# Comparing antibody variants against HspR

The target was the putative heat shock protein HspR from the Terrabacteria group.

Target sequence: MNRPAATEPWFSIGVVARMVNLHPQTLRLYERVGLIAPARSPGNVRLYSESDVERLHKICRLTDELGVNLAAVEVIMRLTDTIEQLQREIETMKAMCEEWKRPGRSGEVTPNTGEEAQ

Starting antibody Fv, numbered sequentially along each chain: VH: QVQLVESGGGVVRPGRSLRLSCAASGFTFSDNGMNWVRQAPGKGLEWVAYIVPSGSNRYYRDSVKGRFTISRDDSKNTLYLQMNSLRTEDTAVYYCARGEEGYDENGHYYDIMDVWGLGTTVTVSS VL: DIVMTQSPLSLSVTPGEPASISCRSSQSLLDDDGGNFLDWYLQKPGHSPQLLIYLASNRYSGVPDRFSGSGSGTEYTLKISRVEAEDVGVYYCMQSYGIPYTFGQGTKLEIK

Modelled complex:
């Protein structure tokens, strides 16, 4: 049985508030300032994904453990998002490089050809 | 029946400390966030502090940050407010209030103060 | 902080007549889900506050239906269709849109 994707909206605001130990109105503040973007049900109820919860945990670590003010948290999260995007682009480029190293084992069947895959 | 009863108020001089208690009964105390709200003599209501159900996070009005500490002991069904460095402007009746959350018929989320205690009086004077 | 302004601050009503209390907020209390984070409380003389209305228009359990709330955004109204002697006290609006929660100054209701 497959788990829901980490991006699937699953949790209500009250559930998430308890999971991350925040006041629900703090979650609403975070949405208003662009730190999180929960999905909406057909009834316009906020629904959060596991990815949203993980993001909220990161925000809480910055505010609680490091004493970072909210404006600085926004900058840090934006930079973190950029880093993650660049890392994904690097992984894509690595995958393309692996594909360009086509298996050049045509020589396995041809003895003494000396051809090397690149 | 759900009930909240405050205690620990009294008369103290500026700079001193008091600890207020709020005994809860008639509900599962650990399920709810809790509030302190105060009212100076002849004045209106003023929200003071909130603690999440787990007790791990706390919120305060600016004028009491660093001086007041809200806490809870779920094994005793009791909410506390430790008030240090008291000032004359802290003179008030202090109420505890239960936070209750839910959704209304239209699916709108609410987080309300539905049950209040009787209040305990704190007087800070020289 | 969100500033809550009530009017009138004092109201004297003949029993059986209607009463109306206004509350204005310094910013919108309307949530993106359509709810308005405005609550009304009554403090009877010598008592602690009691919740009357939440989310602008929902009556709390046990509150008589002569009490009704309305409004959206920055403007809210509490109405009492027929004032009774037991309705005497101070009425407060409160915003629960953001922390810190803030109250209006209160409206004292008296019977003529």
């Amino acid at each position: 049985m497959n788990r829901p994707a980490a991006t699937e909206p699953w949790f209500s605001i009250g559930v998430v508030a308890r999971m991350v130990n925040l006041h629900p109105q703090t979650l609403r503040l975070y949405e208003r300032v662009g730190l999180i973007a929960p999905a909406r049900s057909p009834g316009n109820v906020r629904l959060y994904s596991e990815s949203d919860v993980e993001r909220l945990h990161k925000i809480c670590r910055l505010t609680d453990e490091l004493g970072v003010n909210l404006a600085a948290v926004e900058v840090i999260m934006r930079l973190t998002d950029t880093i993650e995007q660049l890392q994904r682009e690097i992984e894509t480029m690595k995958a393309m490089c692996e594909e360009w190293k086509r298996p050049g084992r045509s020589g396995e069947v041809t003895p003494n050809t000396g051809e090397e895959a690149q | 029946q759900v009930q909240l009863v405050e205690s620990g108020g009294g008369v103290v001089r500026p700079g001193r400390s008091l600890r207020l208690s709020c005994a809860a009964s008639g509900f599962t105390f650990s399920d709810n966030g809790m509030n302190w709200v105060r009212q100076a003599p002849g004045k209106g209501l003023e929200w003071v502090a909130y603690i999440v159900p787990s007790g791990s996070n706390r919120y305060y009005r600016d004028s009491v940050k660093g001086r007041f500490t809200i806490s809870r002991d779920d094994s005793k069904n009791t909410l506390y407010l430790q008030m240090n460095s008291l000032r004359t402007e802290d003179t008030a009746v202090y109420y505890c209030a239960r936070g209750e959350e839910g959704y209304d018929e239209n699916g709108h989320y609410y987080d309300i103060m539905d049950v209040w205690g009787l209040g305990t009086t704190v007087t800070v004077s020289s | 902080d969100i500033v809550m302004t009530q009017s009138p601050l004092s109201l004297s009503v003949t029993p059986g007549e209607p009463a109306s209390i206004s509350c204005r907020s310094s910013q919108s209390l309307l949530d993106d889900d359509g709810g308005n984070f405005l609550d009304w409380y009554l403090q009877k003389p010598g008592h602690s506050p009691q919740l009357l209305i939440y989310l602008a228009s929902n009556r709390y359990s046990g509150v008589p239906d002569r009490f009704s709330g309305s409004g959206s955004g920055t403007e809210y109204t509490l109405k009492i269709s027929r004032v009774e002697a037991e309705d005497v006290g101070v009425y407060y609006c409160m915003q629960s849109y953001g922390i810190p929660y803030t109250f209006g100054q209160g409206t004292k209701l008296e019977i003529k």

All structures and outcomes here were computed rather than measured, and real binding may differ.

## Aromatic residues in the heavy and light loops

The first variant, heavy Y50T/Y109S, was predicted to impair binding. In the starting design, heavy Tyr50 in CDR-H2 rested against target His23, while heavy Tyr109 in CDR-H3 covered target Ile13 and Pro24. The variant could not be placed reliably on HspR, but two small polar side chains probably covered less surface than the rings had. The starting design remained the template, the sequence on which the next variant was built.

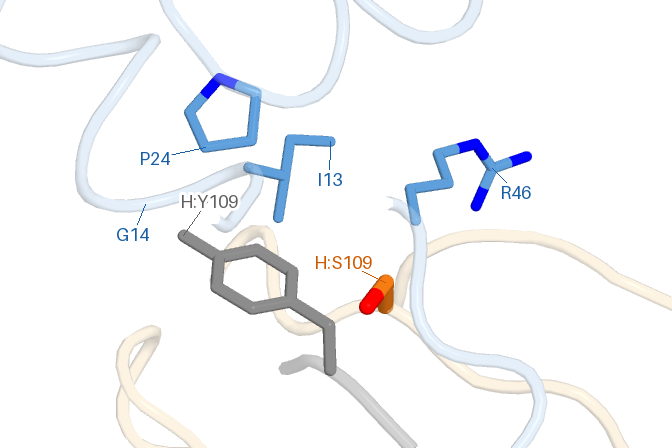
Heavy Y109S is shown with the old side chain in gray, the new one in orange, and target Ile13, Gly14, Pro24 and Arg46 in blue. Here and below, any dashes link polar atoms that lie close in one sampled model; the discussion ignores those that don't recur across predictions.

Heavy V52I/Y103F was predicted to be neutral. Heavy Val52 had touched target Asn21 and Leu22, and isoleucine kept only Asn21. Likewise, heavy Tyr103 had lain against target Ser12 and Val45, and phenylalanine kept only Ser12. These conservative substitutions apparently preserved enough packing, but they were not carried forward.

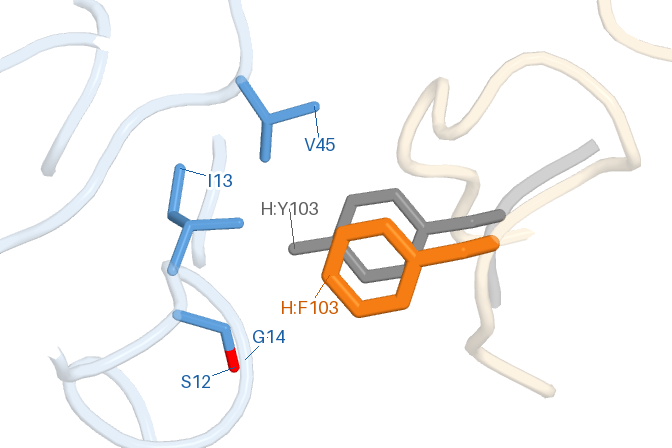
Heavy Y103F is shown beside target Ser12, Ile13, Gly14 and Val45.

With light Y97T/Y101A, computed binding went down. Both tyrosines belonged to CDR-L3, where Tyr97 leaned on target Arg32 and Tyr101 both packed against and hydrogen-bonded to target His23. The new contacts were uncertain. Alanine has neither a ring nor a hydroxyl to offer the histidine, though either substitution could have caused the drop. The template was unchanged.

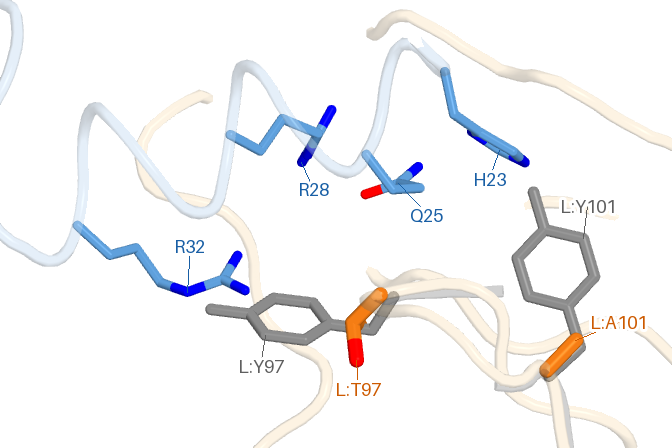
Light Y97T/Y101A is shown with target His23, Gln25, Arg28 and Arg32.

## Salt bridges and hydrogen bonds along the target helices

Heavy E101R with light F37L was predicted to be strongly deleterious and was set aside. Heavy Glu101 had formed a salt bridge with target Arg18, and light Phe37 in CDR-L1 had lain against target Arg28. No dependable arrangement emerged for the variant. Arginine facing arginine would plausibly turn attraction into repulsion, and leucine lacks a flat aromatic face, but the two effects could not be separated.

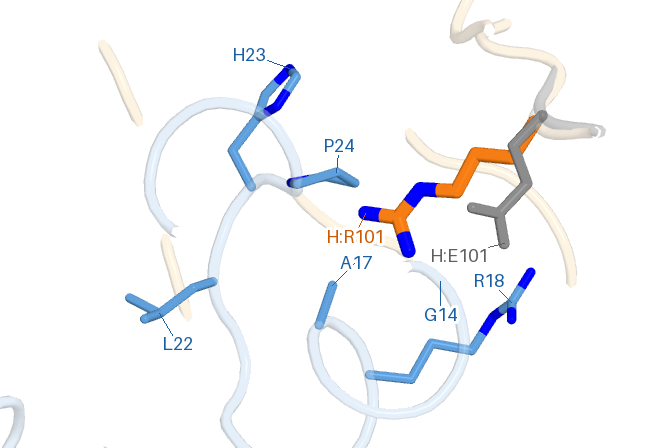
Heavy E101R is overlaid on the template's pose, near target Gly14, Ala17, Arg18 and Pro24.

Heavy Y59F alone sent computed binding sharply down. Heavy Tyr59 in CDR-H2 had packed against target His23 and hydrogen-bonded to both that residue's backbone and target Thr26. Phenylalanine differs only in lacking the hydroxyl. Although the variant's placement was uncertain, this suggested that the hydrogen bonds mattered greatly, and the template kept its tyrosine.

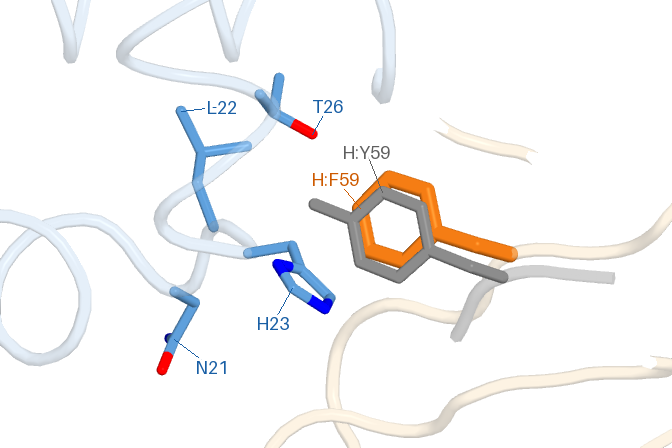
Heavy Y59F is shown with target Asn21, Leu22, His23 and Thr26.

Combining heavy D31R with light D31S was predicted to diminish binding greatly. Heavy Asp31 in CDR-H1 had only grazed target Arg18, whereas light Asp31 had packed against target Arg28 and formed salt bridges with it and Arg46. The altered complex was too uncertain to interpret. Losing the light-chain charge was a likely cost, and a new positive charge near target Arg18 may have added to it. Neither substitution was kept.

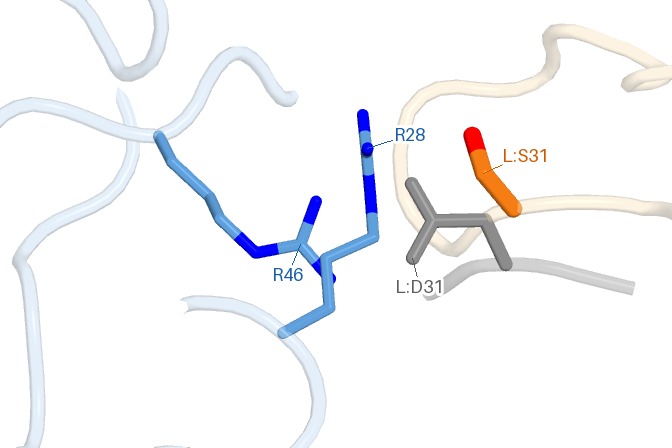
Light D31S is shown beside target Arg28 and Arg46.

## The CDR3 loops around target Pro24 and Arg32

Heavy Y109F with light Y97F was predicted to improve binding. Heavy Phe109 retained the packing against target Ile13 and Pro24, so that contact did not seem to need a hydroxyl. Light Phe97 stayed against target Arg32 and added packing and a backbone hydrogen bond with Arg28. Elsewhere, heavy Asp111 gained a hydrogen bond to target His23, and light Phe37 reached target Gln25. The loops may have settled more closely onto the target, and the pair became part of the template.

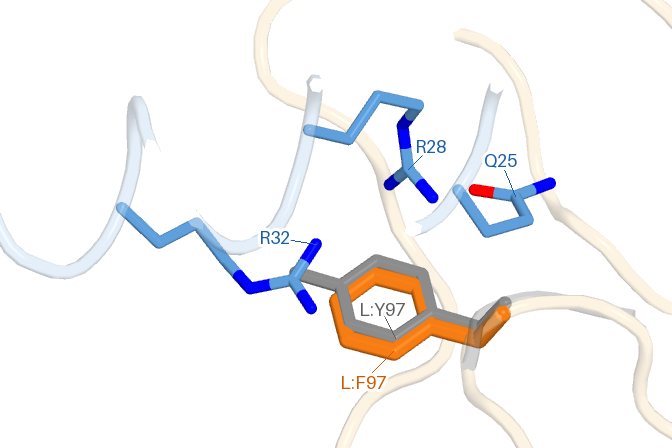
Light Y97F is shown with target Gln25, Arg28 and Arg32.

Computed binding went up with heavy D111E. Aspartate at this CDR-H3 position had hydrogen-bonded to target His23, while glutamate packed against it instead. The extra methylene may have allowed a more comfortable fit with the same charge, though the exchange of contacts did not clearly explain the gain. Heavy Glu111 was carried forward.

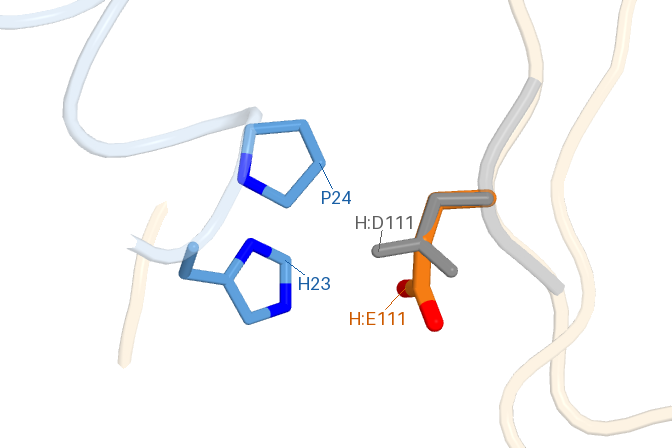
Heavy D111E is shown beside target His23 and Pro24.

## CDR-H2 and the light loops

The variant carrying heavy N57Y and light F97L was predicted to be very harmful. Heavy Asn57 had hydrogen-bonded to the backbone of target Asn21. The bulkier tyrosine instead contacted target Leu22 and Asp64, hydrogen-bonding to the latter, and neighboring heavy Ser56 also lost its bond to target Asn21. Meanwhile, light Leu97 only brushed target Gln25 and Arg32, giving up the ring's packing and the backbone bond to Arg28. The new contacts apparently could not offset losses on both chains, so the template stood.

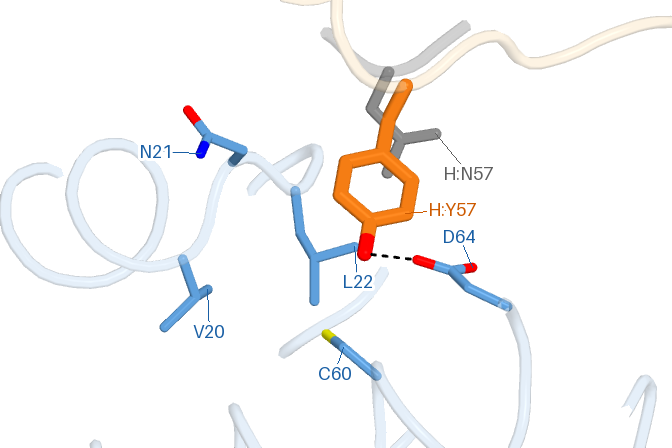
Heavy N57Y is shown with target Val20, Asn21, Leu22, Cys60 and Asp64.

Light G35L/F97D was predicted to boost binding. Light Gly35 had made no consistent contact, and leucine there just skimmed target Arg28. Light Asp97 exchanged the phenylalanine's contacts for a salt bridge with target Arg32 and a backbone hydrogen bond to Gln25. Pairing an acid with this arginine-rich helix was a plausible source of the gain, although aspartate was never tested alone.

Contacts shifted farther away as well. Heavy Tyr103 hydrogen-bonded to target Ser12 and left Val45, while heavy His108 picked up target Val45 and the backbone of Asn44. Heavy Glu111 stopped packing against target His23, as did light Asp31 against target Arg28. Both substitutions entered the template.

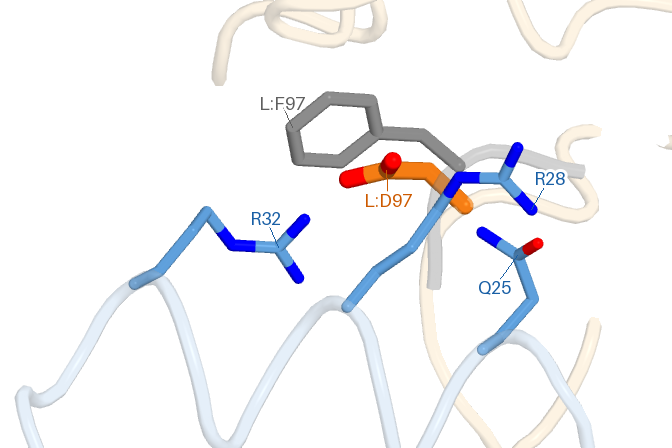
Light F97D is shown with target Gln25, Arg28 and Arg32.

## CDR-H3 and CDR-L1 near target Val45 and Arg28

Heavy N106S/H108R was predicted to be harmless, with no gain over the template. Heavy position 106 made only glancing contact with target Val45 as either asparagine or serine. Heavy His108 had packed against that valine and hydrogen-bonded to the backbone of target Gly43 and Asn44, whereas arginine merely brushed Val45. The histidine's contacts therefore seemed dispensable. The variant was not adopted.

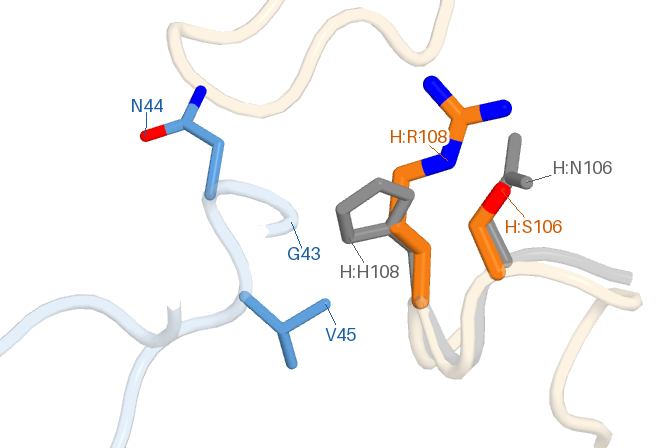
Heavy N106S/H108R is shown beside target Gly43, Asn44 and Val45.

Light L35T left computed binding about the same. Threonine lost the leucine's faint contact with target Arg28, and heavy His108 lost its bond to the backbone of target Asn44. Leucine stayed in the template, but a large hydrophobic side chain did not appear necessary there.

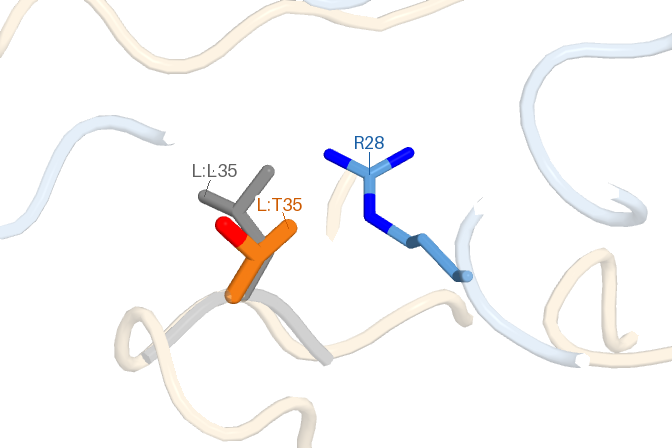
Light L35T is shown with target Arg28.

## Around target His23 and the flanking arginines

Light I99Y was predicted to be deleterious and was not kept. Both side chains at this CDR-L3 position packed against target His23, and the variant added a hydrogen bond from heavy Glu111 to that histidine. However, packing was lost between light Tyr101 and target His23, heavy Val52 and target Leu22, and heavy Asn57 and target Asn21. The larger ring may have unsettled its neighbors in an already crowded site.

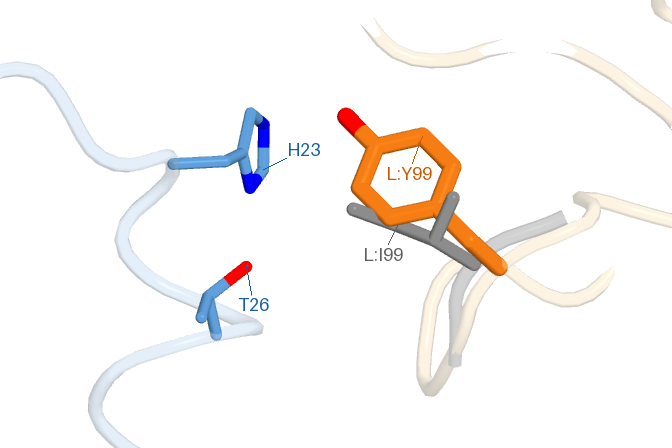
Light I99Y is shown beside target His23 and Thr26.

Heavy D31E with light D31I was predicted to impair binding. Heavy Glu31 preserved the backbone hydrogen bond to target Arg18 that aspartate made in this template. Light Ile31 lay against target Arg28 but could not replace the salt bridges to Arg28 and Arg46, even though light Asp32 gained one with target Arg40. As with serine earlier, the missing light-chain charge was the likeliest cause, although both variants also altered the heavy chain. The template kept both aspartates.

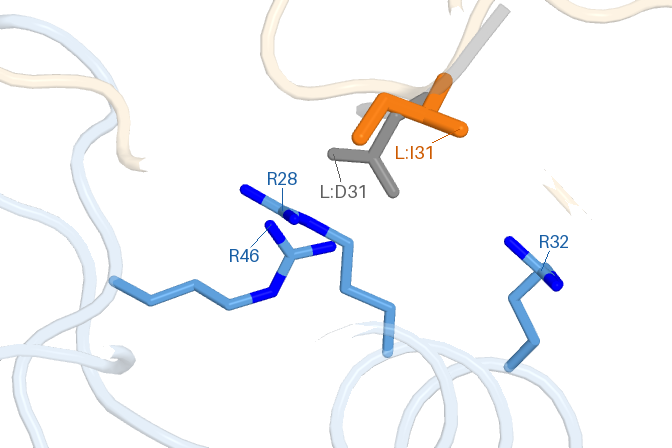
Light D31I is shown with target Arg28, Arg32 and Arg46.

## The whole interface

The best design carried heavy Y109F/D111E and light G35L/Y97D relative to the start. Its predicted binding was far better than the starting design's, and its interface was modelled with moderate confidence.

Final design: VH: QVQLVESGGGVVRPGRSLRLSCAASGFTFSDNGMNWVRQAPGKGLEWVAYIVPSGSNRYYRDSVKGRFTISRDDSKNTLYLQMNSLRTEDTAVYYCARGEEGYDENGHFYEIMDVWGLGTTVTVSS VL: DIVMTQSPLSLSVTPGEPASISCRSSQSLLDDDGLNFLDWYLQKPGHSPQLLIYLASNRYSGVPDRFSGSGSGTEYTLKISRVEAEDVGVYYCMQSDGIPYTFGQGTKLEIK

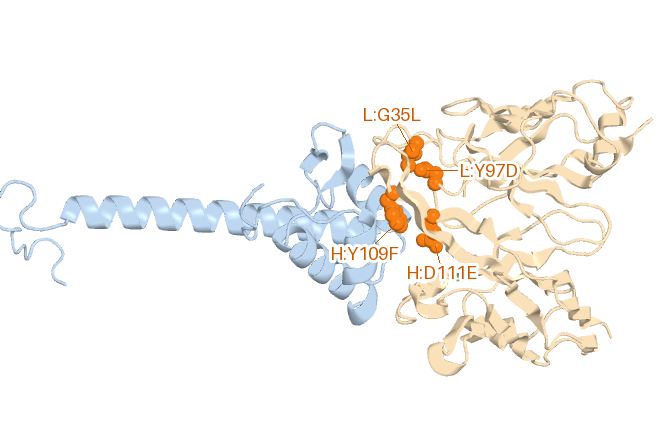
The final complex is shown with HspR in pale blue, the antibody in pale orange, and side chains that differ from the start as orange spheres.

The predictions favored acidic side chains opposite HspR's arginines. Heavy Glu101 paired with target Arg18, light Asp31 with target Arg28 and Arg46, light Asp33 with those two and Arg40, and light Asp97 with target Arg32.

They also favored a close-fitting ring of side chains around target His23, formed by heavy Tyr50 and Tyr59 and light Ile99 and Tyr101. The hydroxyl of heavy Tyr59 had the clearest individual support. Nearby, small polar residues at heavy 54, 56 and 57 hydrogen-bonded to target Asn21. Phenylalanine suited heavy 109, over target Ile13 and Pro24, and light 37, against target Gln25 and Arg28. Glutamate was preferred to aspartate at heavy 111, while heavy 52, 103, 106 and 108 and light 35 tolerated the alternatives tried.

The predictions argued most directly against removing the hydroxyl at heavy 59 or putting a bulky tyrosine at light 99. Paired substitutions also cautioned against placing positive charge opposite the target's arginines, neutralizing light Asp31, enlarging heavy Asn57, or replacing the aromatic residues around target His23 and Pro24 with small side chains.